The target is a DUF1653 domain-containing protein from Coriobacteriia.

Target sequence: METMERDVKGKKVRYIGDYYKVTFEKGKTYDLLGIEPAPWGEGYRVYSPNVEDDGVFPFSEFEIVEQPSG

Starting nanobody, numbered sequentially along the chain: QVQLVESGGGLVQAGDSLRLSCAASGRTDSLLRMGWFRQAPGKERERVASINVGDGSTDYADSVKGRFTISRDNAKRTLYLQMNTLKPEDTAVYYCAAESYFGRGYWGQGTQVTVSS

Modelled complex:
């Protein structure tokens, strides 16, 4: 994995994986809250309205979605 | 939420065996993966072994393959690490770790394993 940008302000992620299908719906976008260390490696901290909580998830389960704004 | 408590660490001689346990409590029916990590003095924490809750498939670091065995009780509340043929380089704090539908952020507090030559 290449070095990742640590400034996540204003960014969203799209769920593209299969492992967390209970928590996220494939193709939908979610708020990216940060990048954090965790078991099995760093991940995205992402809020899920479905479970009304945030957690840390593998980078490979998401793709970054740039928001159009300054 | 999931809480993890390790036990079974201790001081042993090279060549000895030791069995670590990790008791899981809380929302344990949401677990997807469990594993063992370790951190030696002055080193970064490293993966030792993992087990997927659903299909039971396992993964091991090369340095422990053939010597360590990860397993999970059929009642699903306890994770084990059987450590055979221990070496001084296995000396570390061993941490239980878990991943659930709610992410991969669950650690135990650790149990010390010390292997003297």
């Amino acid at each position: 994995m290449e070095t990742m940008e640590r400034d996540v302000k204003g960014k969203k992620v799209r769920y593209i994986g299969d492992y967390y299908k209970v928590t996220f719906e494939k193709g939908k976008t979610y708020d990216l809250l940060g990048i954090e260390p965790a078991p099995w490696g760093e991940g995205y901290r992402v809020y899920s309205p479905n479970v009304e909580d945030d957690g840390v998830f593998p980078f490979s389960e998401f793709e970054i979605v740039e928001q159009p704004s300054g | 939420q999931v809480q993890l408590v390790e036990s079974g660490g201790g001081l042993v001689q090279a060549g000895d065996s030791l069995r670590l346990s990790c008791a899981a409590s809380g929302r344990t029916d949401s677990l997807l993966r469990m594993g063992w990590f370790r951190q030696a003095p002055g080193k970064e924490r490293e993966r030792v072994a993992s087990i997927n809750v659903g299909d039971g498939s396992t993964d091991y670091a090369d340095s422990v393959k053939g010597r360590f065995t990860i397993s999970r009780d059929n009642a699903k509340r306890t994770l084990y690490l059987q450590m055979n043929t221990l070496k001084p380089e296995d000396t570390a704090v061993y941490y239980c770790a878990a991943e659930s539908y709610f992410g991969r952020g669950y650690w135990g507090q650790g149990t010390q394993v010390t292997v003297s030559s």

All structures and binding outcomes here come from computed predictions, and none has been measured.

Trial 1 makes the substitutions L32Y/A98L in the binder. L32, in CDR1, grazes the target's Y19, and A98, in CDR3, grazes the target's W40. What the pair does, in the prediction, is reduce binding. The variant has no reliable pose, so its contacts are unknown. Both new side chains are larger and may crowd their surroundings, but neither can be blamed alone.

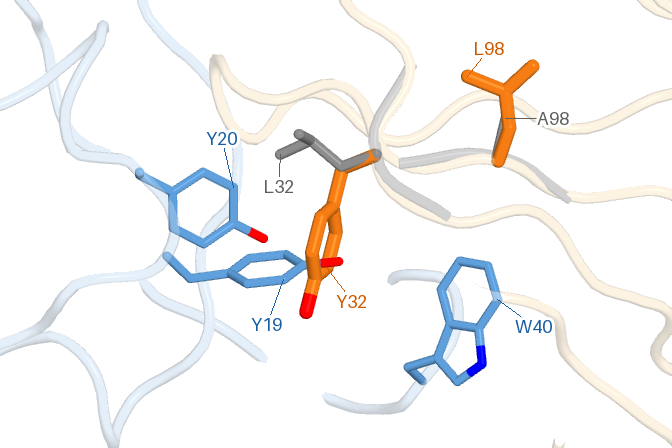
L32Y/A98L laid onto the earlier design's pose near Y19, Y20 and W40, with old side chains gray, new ones orange and target residues blue. These views use one predicted model apiece and draw its polar contacts as dashes; only those that persist from model to model count as bonds in the text.

Trial 2 tries R33Q/S100Q. R33 in CDR1 lies against the target's W40, while S100 in CDR3 only brushes the target's Y20. In the model, these substitutions make the binder less sticky toward the target. Its placement is uncertain. Glutamine is shorter than arginine and uncharged, so it may cover the tryptophan ring less well, though the change at 100 could matter too.

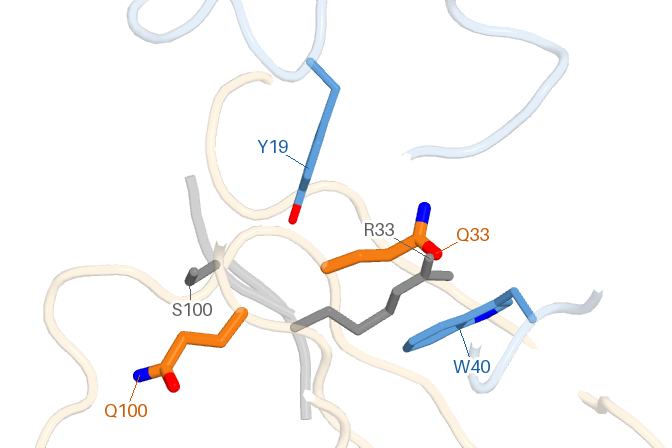
R33Q/S100Q with the target's Y19 and W40.

Trial 3 tests Y106V, at a CDR3 position in marginal contact with the target's P39. The predicted outcome is no real change in binding. Valine keeps the same faint contact, which suggests that the tyrosine ring adds little to the interface. The substitution is not kept.

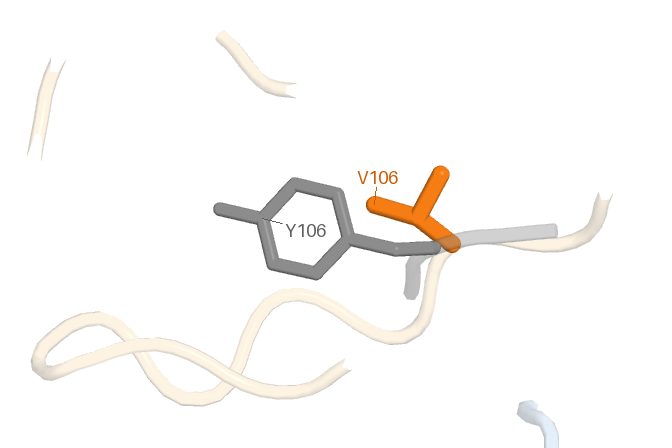
Y106V, with no target residue close enough to be drawn.

Trial 4 combines A98L/G103S in CDR3. A98 skims the target's W40, and G103 lightly meets the target's Y20, V56 and F57. Together the substitutions are expected to reduce binding. No dependable pose emerges. Both losing variants so far that contain A98L also carry another change, so leucine is only a suspect; serine at 103 could equally restrict a loop that relies on glycine's flexibility.

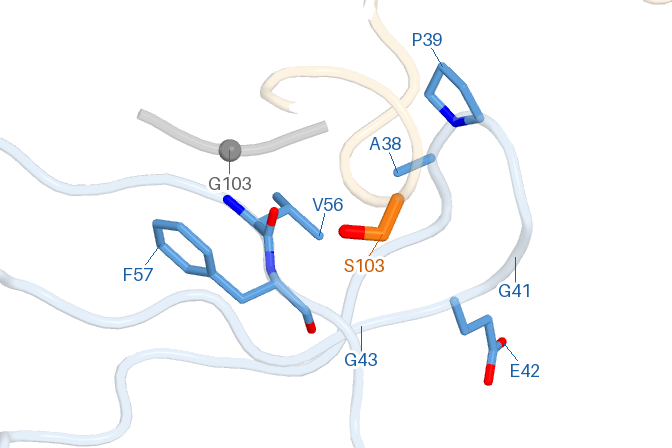
G103S laid onto the earlier design's pose, among target residues including P39, V56 and F57.

Trial 5 introduces L32F/F102P. L32 sits at the edge of the target's Y19, and F102 in CDR3 rests on the target's V51. The pair leaves the modelled binder less sticky, with no clear position on the target. Proline removes an aromatic ring from a hydrophobic contact and constrains the backbone. That is a plausible cost, although it cannot be separated from the added bulk at 32.

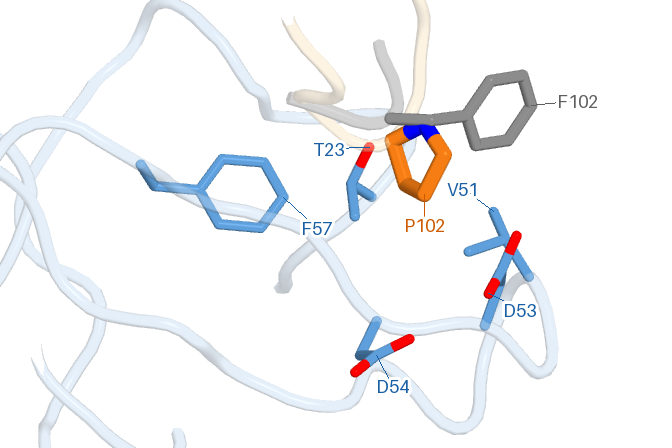
F102P with the target's T23, V51, D53, D54 and F57.

Trial 6 makes R33M alone, replacing the arginine that leans on the target's W40. The computed outcome is essentially unchanged binding. The pose is too uncertain to show what methionine touches. Its long, flexible chain may stand in for the hydrocarbon part of arginine, which would mean the positive charge is dispensable. R33 stays.

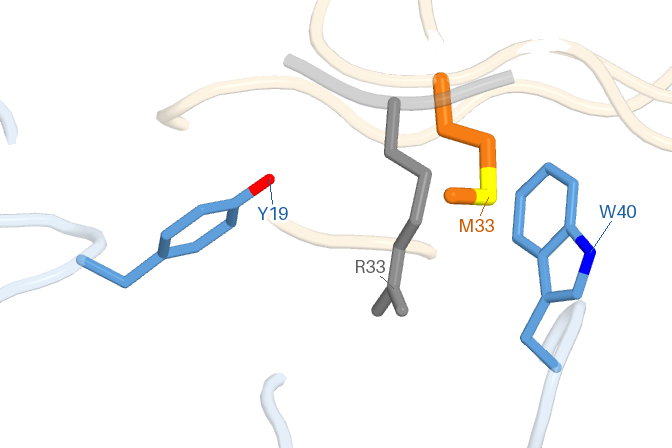
R33M with the target's Y19 and W40.

Trial 7 changes the same neighbor of the target's W40 with R33Y. What this does is lower predicted binding. Again the model cannot place the binder with confidence. One might expect a tyrosine to stack on tryptophan, but a rigid ring may not fit where a flexible chain does.

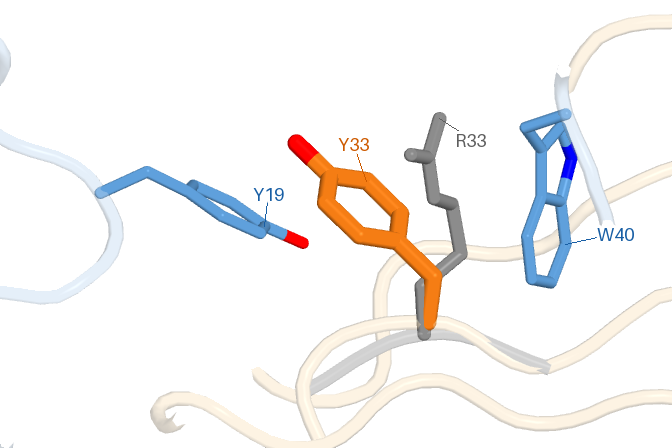
R33Y laid onto the earlier design's pose, beside the target's Y19 and W40.

Trial 8 pairs R33S/G103R. R33 contacts the target's W40, and G103 lies just within reach of the target's Y20, V56 and F57. In the prediction, the binder becomes less sticky. Without a trustworthy pose, two explanations remain open: serine may be too short to cover the tryptophan, and arginine may be too large for the glycine's place.

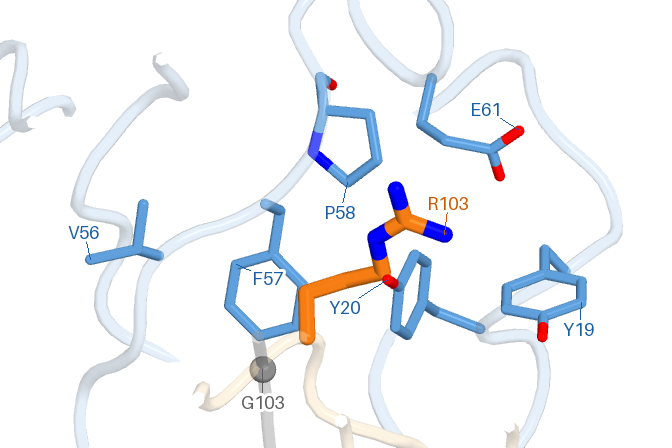
G103R laid onto the earlier design's pose, near target residues including Y20, V56, F57 and E61.

Trial 9 tests R33F, again at the position lying against the target's W40. The outcome is a predicted loss of binding, and the pose is unresolved. Phenylalanine and tyrosine both fare worse than methionine, so the likely difficulty is the shape of the ring rather than tyrosine's hydroxyl or the missing charge.

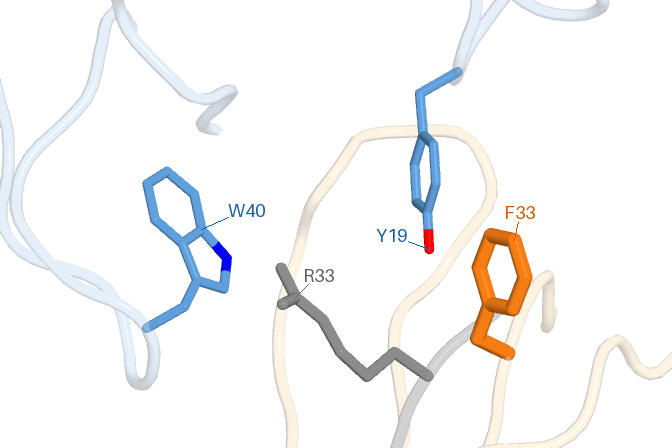
R33F with the target's Y19 and W40.

Trial 10 makes S50G in CDR2, where the serine sits against the target's W40. This leaves predicted binding about as it was. The variant's contacts cannot be read reliably, but the result suggests that the serine side chain contributes little here. The starting sequence remains the best design so far.

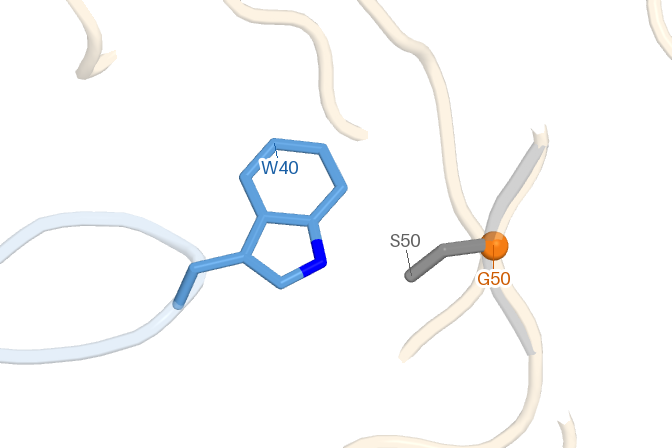
S50G laid onto the earlier design's pose, beside the target's W40.

Trial 11 brings in E99M/Y101L in CDR3. E99 hydrogen-bonds to the target's Y20 and lies against its W40. Y101 rests on the target's V22 and forms a backbone hydrogen bond with its T23. In the model, the pair makes the binder far stickier.

M99 gives up the bond to Y20 and nestles against both P39 and W40 of the target. L101 loses the V22 contact but keeps the bond to T23, and the binder's G103 gains a backbone-to-backbone hydrogen bond with the target's V56. A nonpolar methionine plausibly suits the proline and tryptophan surface, and the loop seems to settle differently, but the credit belongs to the pair. Both substitutions are carried forward.

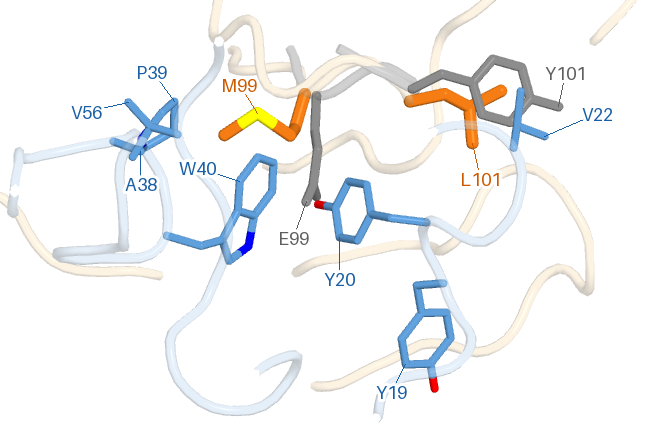
E99M/Y101L with target residues including Y20, V22, P39, W40 and V56.

Trial 12 makes R104K in CDR3. In the best design so far, R104 forms a salt bridge with the target's D53. The outcome is a large gain in predicted binding. K104 forms salt bridges with the target's D53 and D54 and hydrogen-bonds to the backbone of D54, although it also comes near the like charge of the target's R45. Lysine's compact charged tip may fit this acidic patch better than arginine's broad one, enough to outweigh the repulsion. K104 is kept.

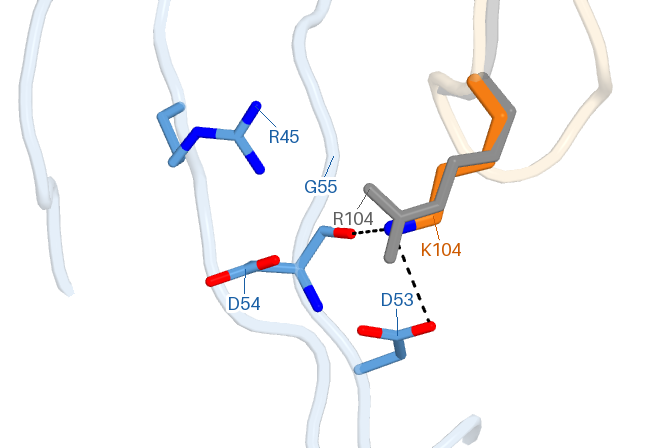
R104K with the target's R45, D53, D54 and G55.

Trial 13 tries N52L/S100T. N52 in CDR2 has no consistent contact with the target, and S100 brushes the target's Y20. What the pair does is boost predicted binding. L52 just reaches the target's Y19, and T100 keeps the light touch on Y20. Meanwhile the target's W40 loses a hydrogen bond from the binder's S50 and its contact with the binder's A97. These contacts do not explain the gain. Both substitutions join the best design so far.

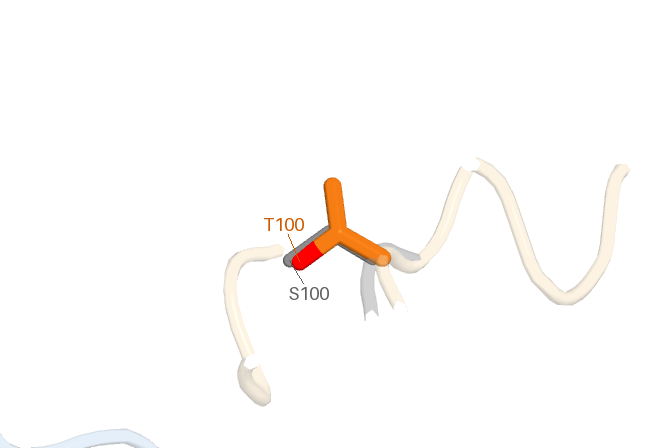
S100T, with no target residue close enough to be drawn.

Trial 14 restores two starting residues with M99E/L101Y. M99 lies against the target's P39 and W40, and L101 makes the backbone bond to the target's T23. The modelled binder comes out no more or less sticky. E99 regains its hydrogen bond to the target's Y20 and still contacts W40, while Y101 keeps the T23 bond. The binder's S50 and A97 also recover their lost interactions with W40.

The pair that helped so much in trial 11 thus matters little once K104, L52 and T100 are present, a reminder that a substitution's value depends on its background. M99 and L101 stay.

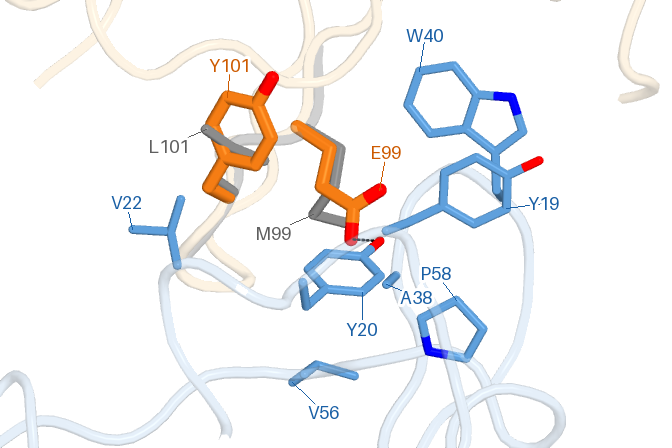
M99E/L101Y with target residues including Y20, V22, W40 and V56.

Trial 15 tests G103D, at the glycine whose backbone pairs with that of the target's V56. The outcome is a large predicted loss of binding, with no reliable pose. Such close backbone pairing probably leaves little room for a side chain, and aspartate also brings negative charge toward an acidic part of the target. This lone substitution supports the idea that glycine matters, as the paired serine and arginine variants hinted.

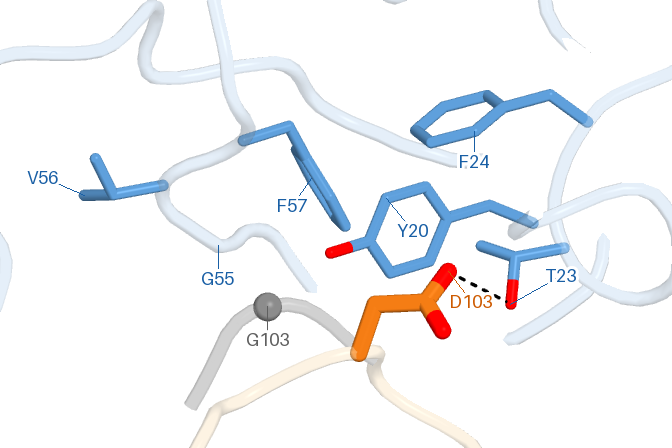
G103D with target residues including Y20, G55, V56 and F57.

Trial 16 combines A97L/L101V in CDR3. A97 sits against the target's P39, and L101 holds the backbone bond to the target's T23. The pair is expected to cut binding sharply. The model finds no convincing placement. Leucine may overfill the space beside the proline, or valine, which branches next to the backbone, may distort the loop.

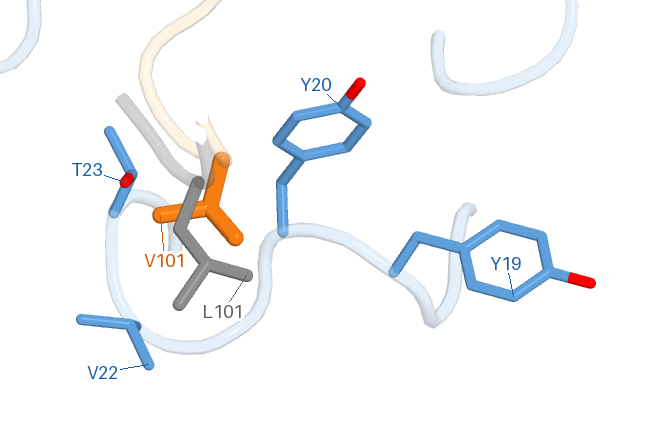
L101V laid onto the earlier design's pose, near the target's Y19, Y20, V22 and T23.

Trial 17 makes L52I/G103L. L52 grazes the target's Y19, and G103 hydrogen-bonds through its backbone to the target's V56. In the prediction, the binder becomes far less sticky, and its pose is uncertain. Isoleucine's share is unknown, but every variant that replaces G103 has lost ground, whether the new side chain is polar, charged or hydrophobic. That points to space or backbone shape as the constraint.

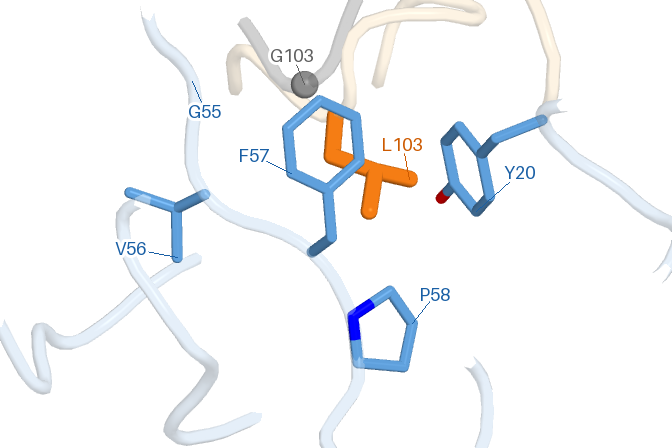
G103L laid onto the earlier design's pose, near target residues including Y20, V56 and F57.

Trial 18 introduces S50D/M99Q. S50 contacts the target's W40, and M99 contacts both P39 and W40 of the target. The computed outcome is no real change in binding. D50 hydrogen-bonds to W40 and Q99 to the target's Y20, and both lie against W40. The binder's L32 also settles onto the target's Y19, and A97 onto W40. The new hydrogen bonds may only repay the cost of taking polar groups out of water and losing methionine's contact with P39. Neither substitution is kept.

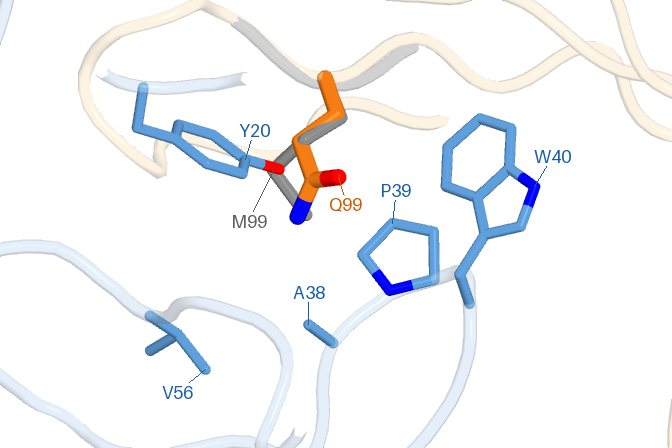
M99Q with the target's Y20, A38, P39, W40 and V56.

Trial 19 tries G35L/S50P. G35 in CDR1 skims the target's W40, and S50 rests against the same residue. What the pair does is greatly reduce predicted binding. No dependable pose remains. Leucine may fill space that the tryptophan needs, and proline may disturb the strand that carries position 50; the trial cannot tell these apart.

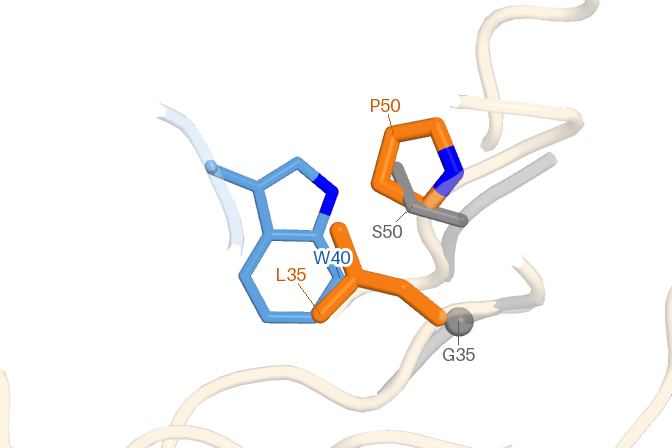
G35L/S50P laid onto the earlier design's pose, beside the target's W40.

The best design overall is the one from trial 13, carrying N52L/E99M/S100T/Y101L/R104K. It is predicted to bind far better than the starting nanobody, and its interface is modelled with confidence.

Final sequence: QVQLVESGGGLVQAGDSLRLSCAASGRTDSLLRMGWFRQAPGKERERVASILVGDGSTDYADSVKGRFTISRDNAKRTLYLQMNTLKPEDTAVYYCAAMTLFGKGYWGQGTQVTVSS

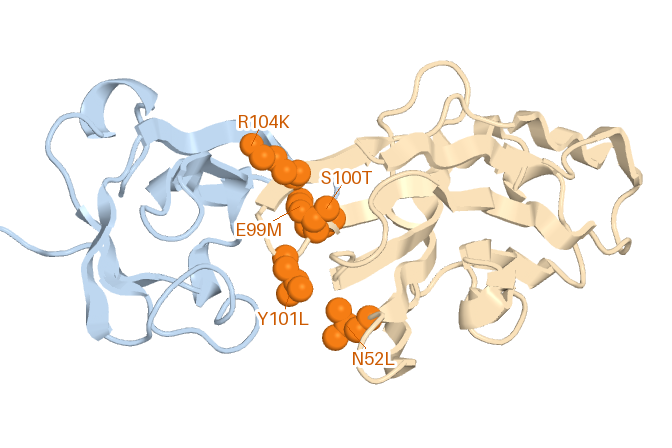
The whole final complex, with the target pale blue, the binder pale orange and the side chains that differ from the start shown as orange spheres.

The predictions favor a binder that surrounds the target's P39 and W40 without crowding them. The binder's R33, S50, A97 and M99 do this together with framework residues F37 and W107. Position 33 prefers a long, flexible side chain, arginine or methionine, to an aromatic ring. Position 99 accepts methionine, or glutamate or glutamine bonded to the target's Y20, in the combinations tried. Position 50 tolerates glycine or, alongside Q99, aspartate.

Along CDR3, the models favor leucine or tyrosine at 101, with its backbone bonded to the target's T23, and retain F102 against the target's V22 and V51. The clearest preferences are glycine at 103, pairing with the backbone of the target's V56, and lysine at 104, facing the target's D53 and D54. L52 and T100 help as a pair for unclear reasons, while position 106 seems to matter little.

Above all, the predictions argue against a side chain at 103 and an aromatic ring at 33. Added bulk at 32, 35, 97 or 98, proline at 50 or 102, and valine at 101 also look risky, though each was tested only alongside another substitution.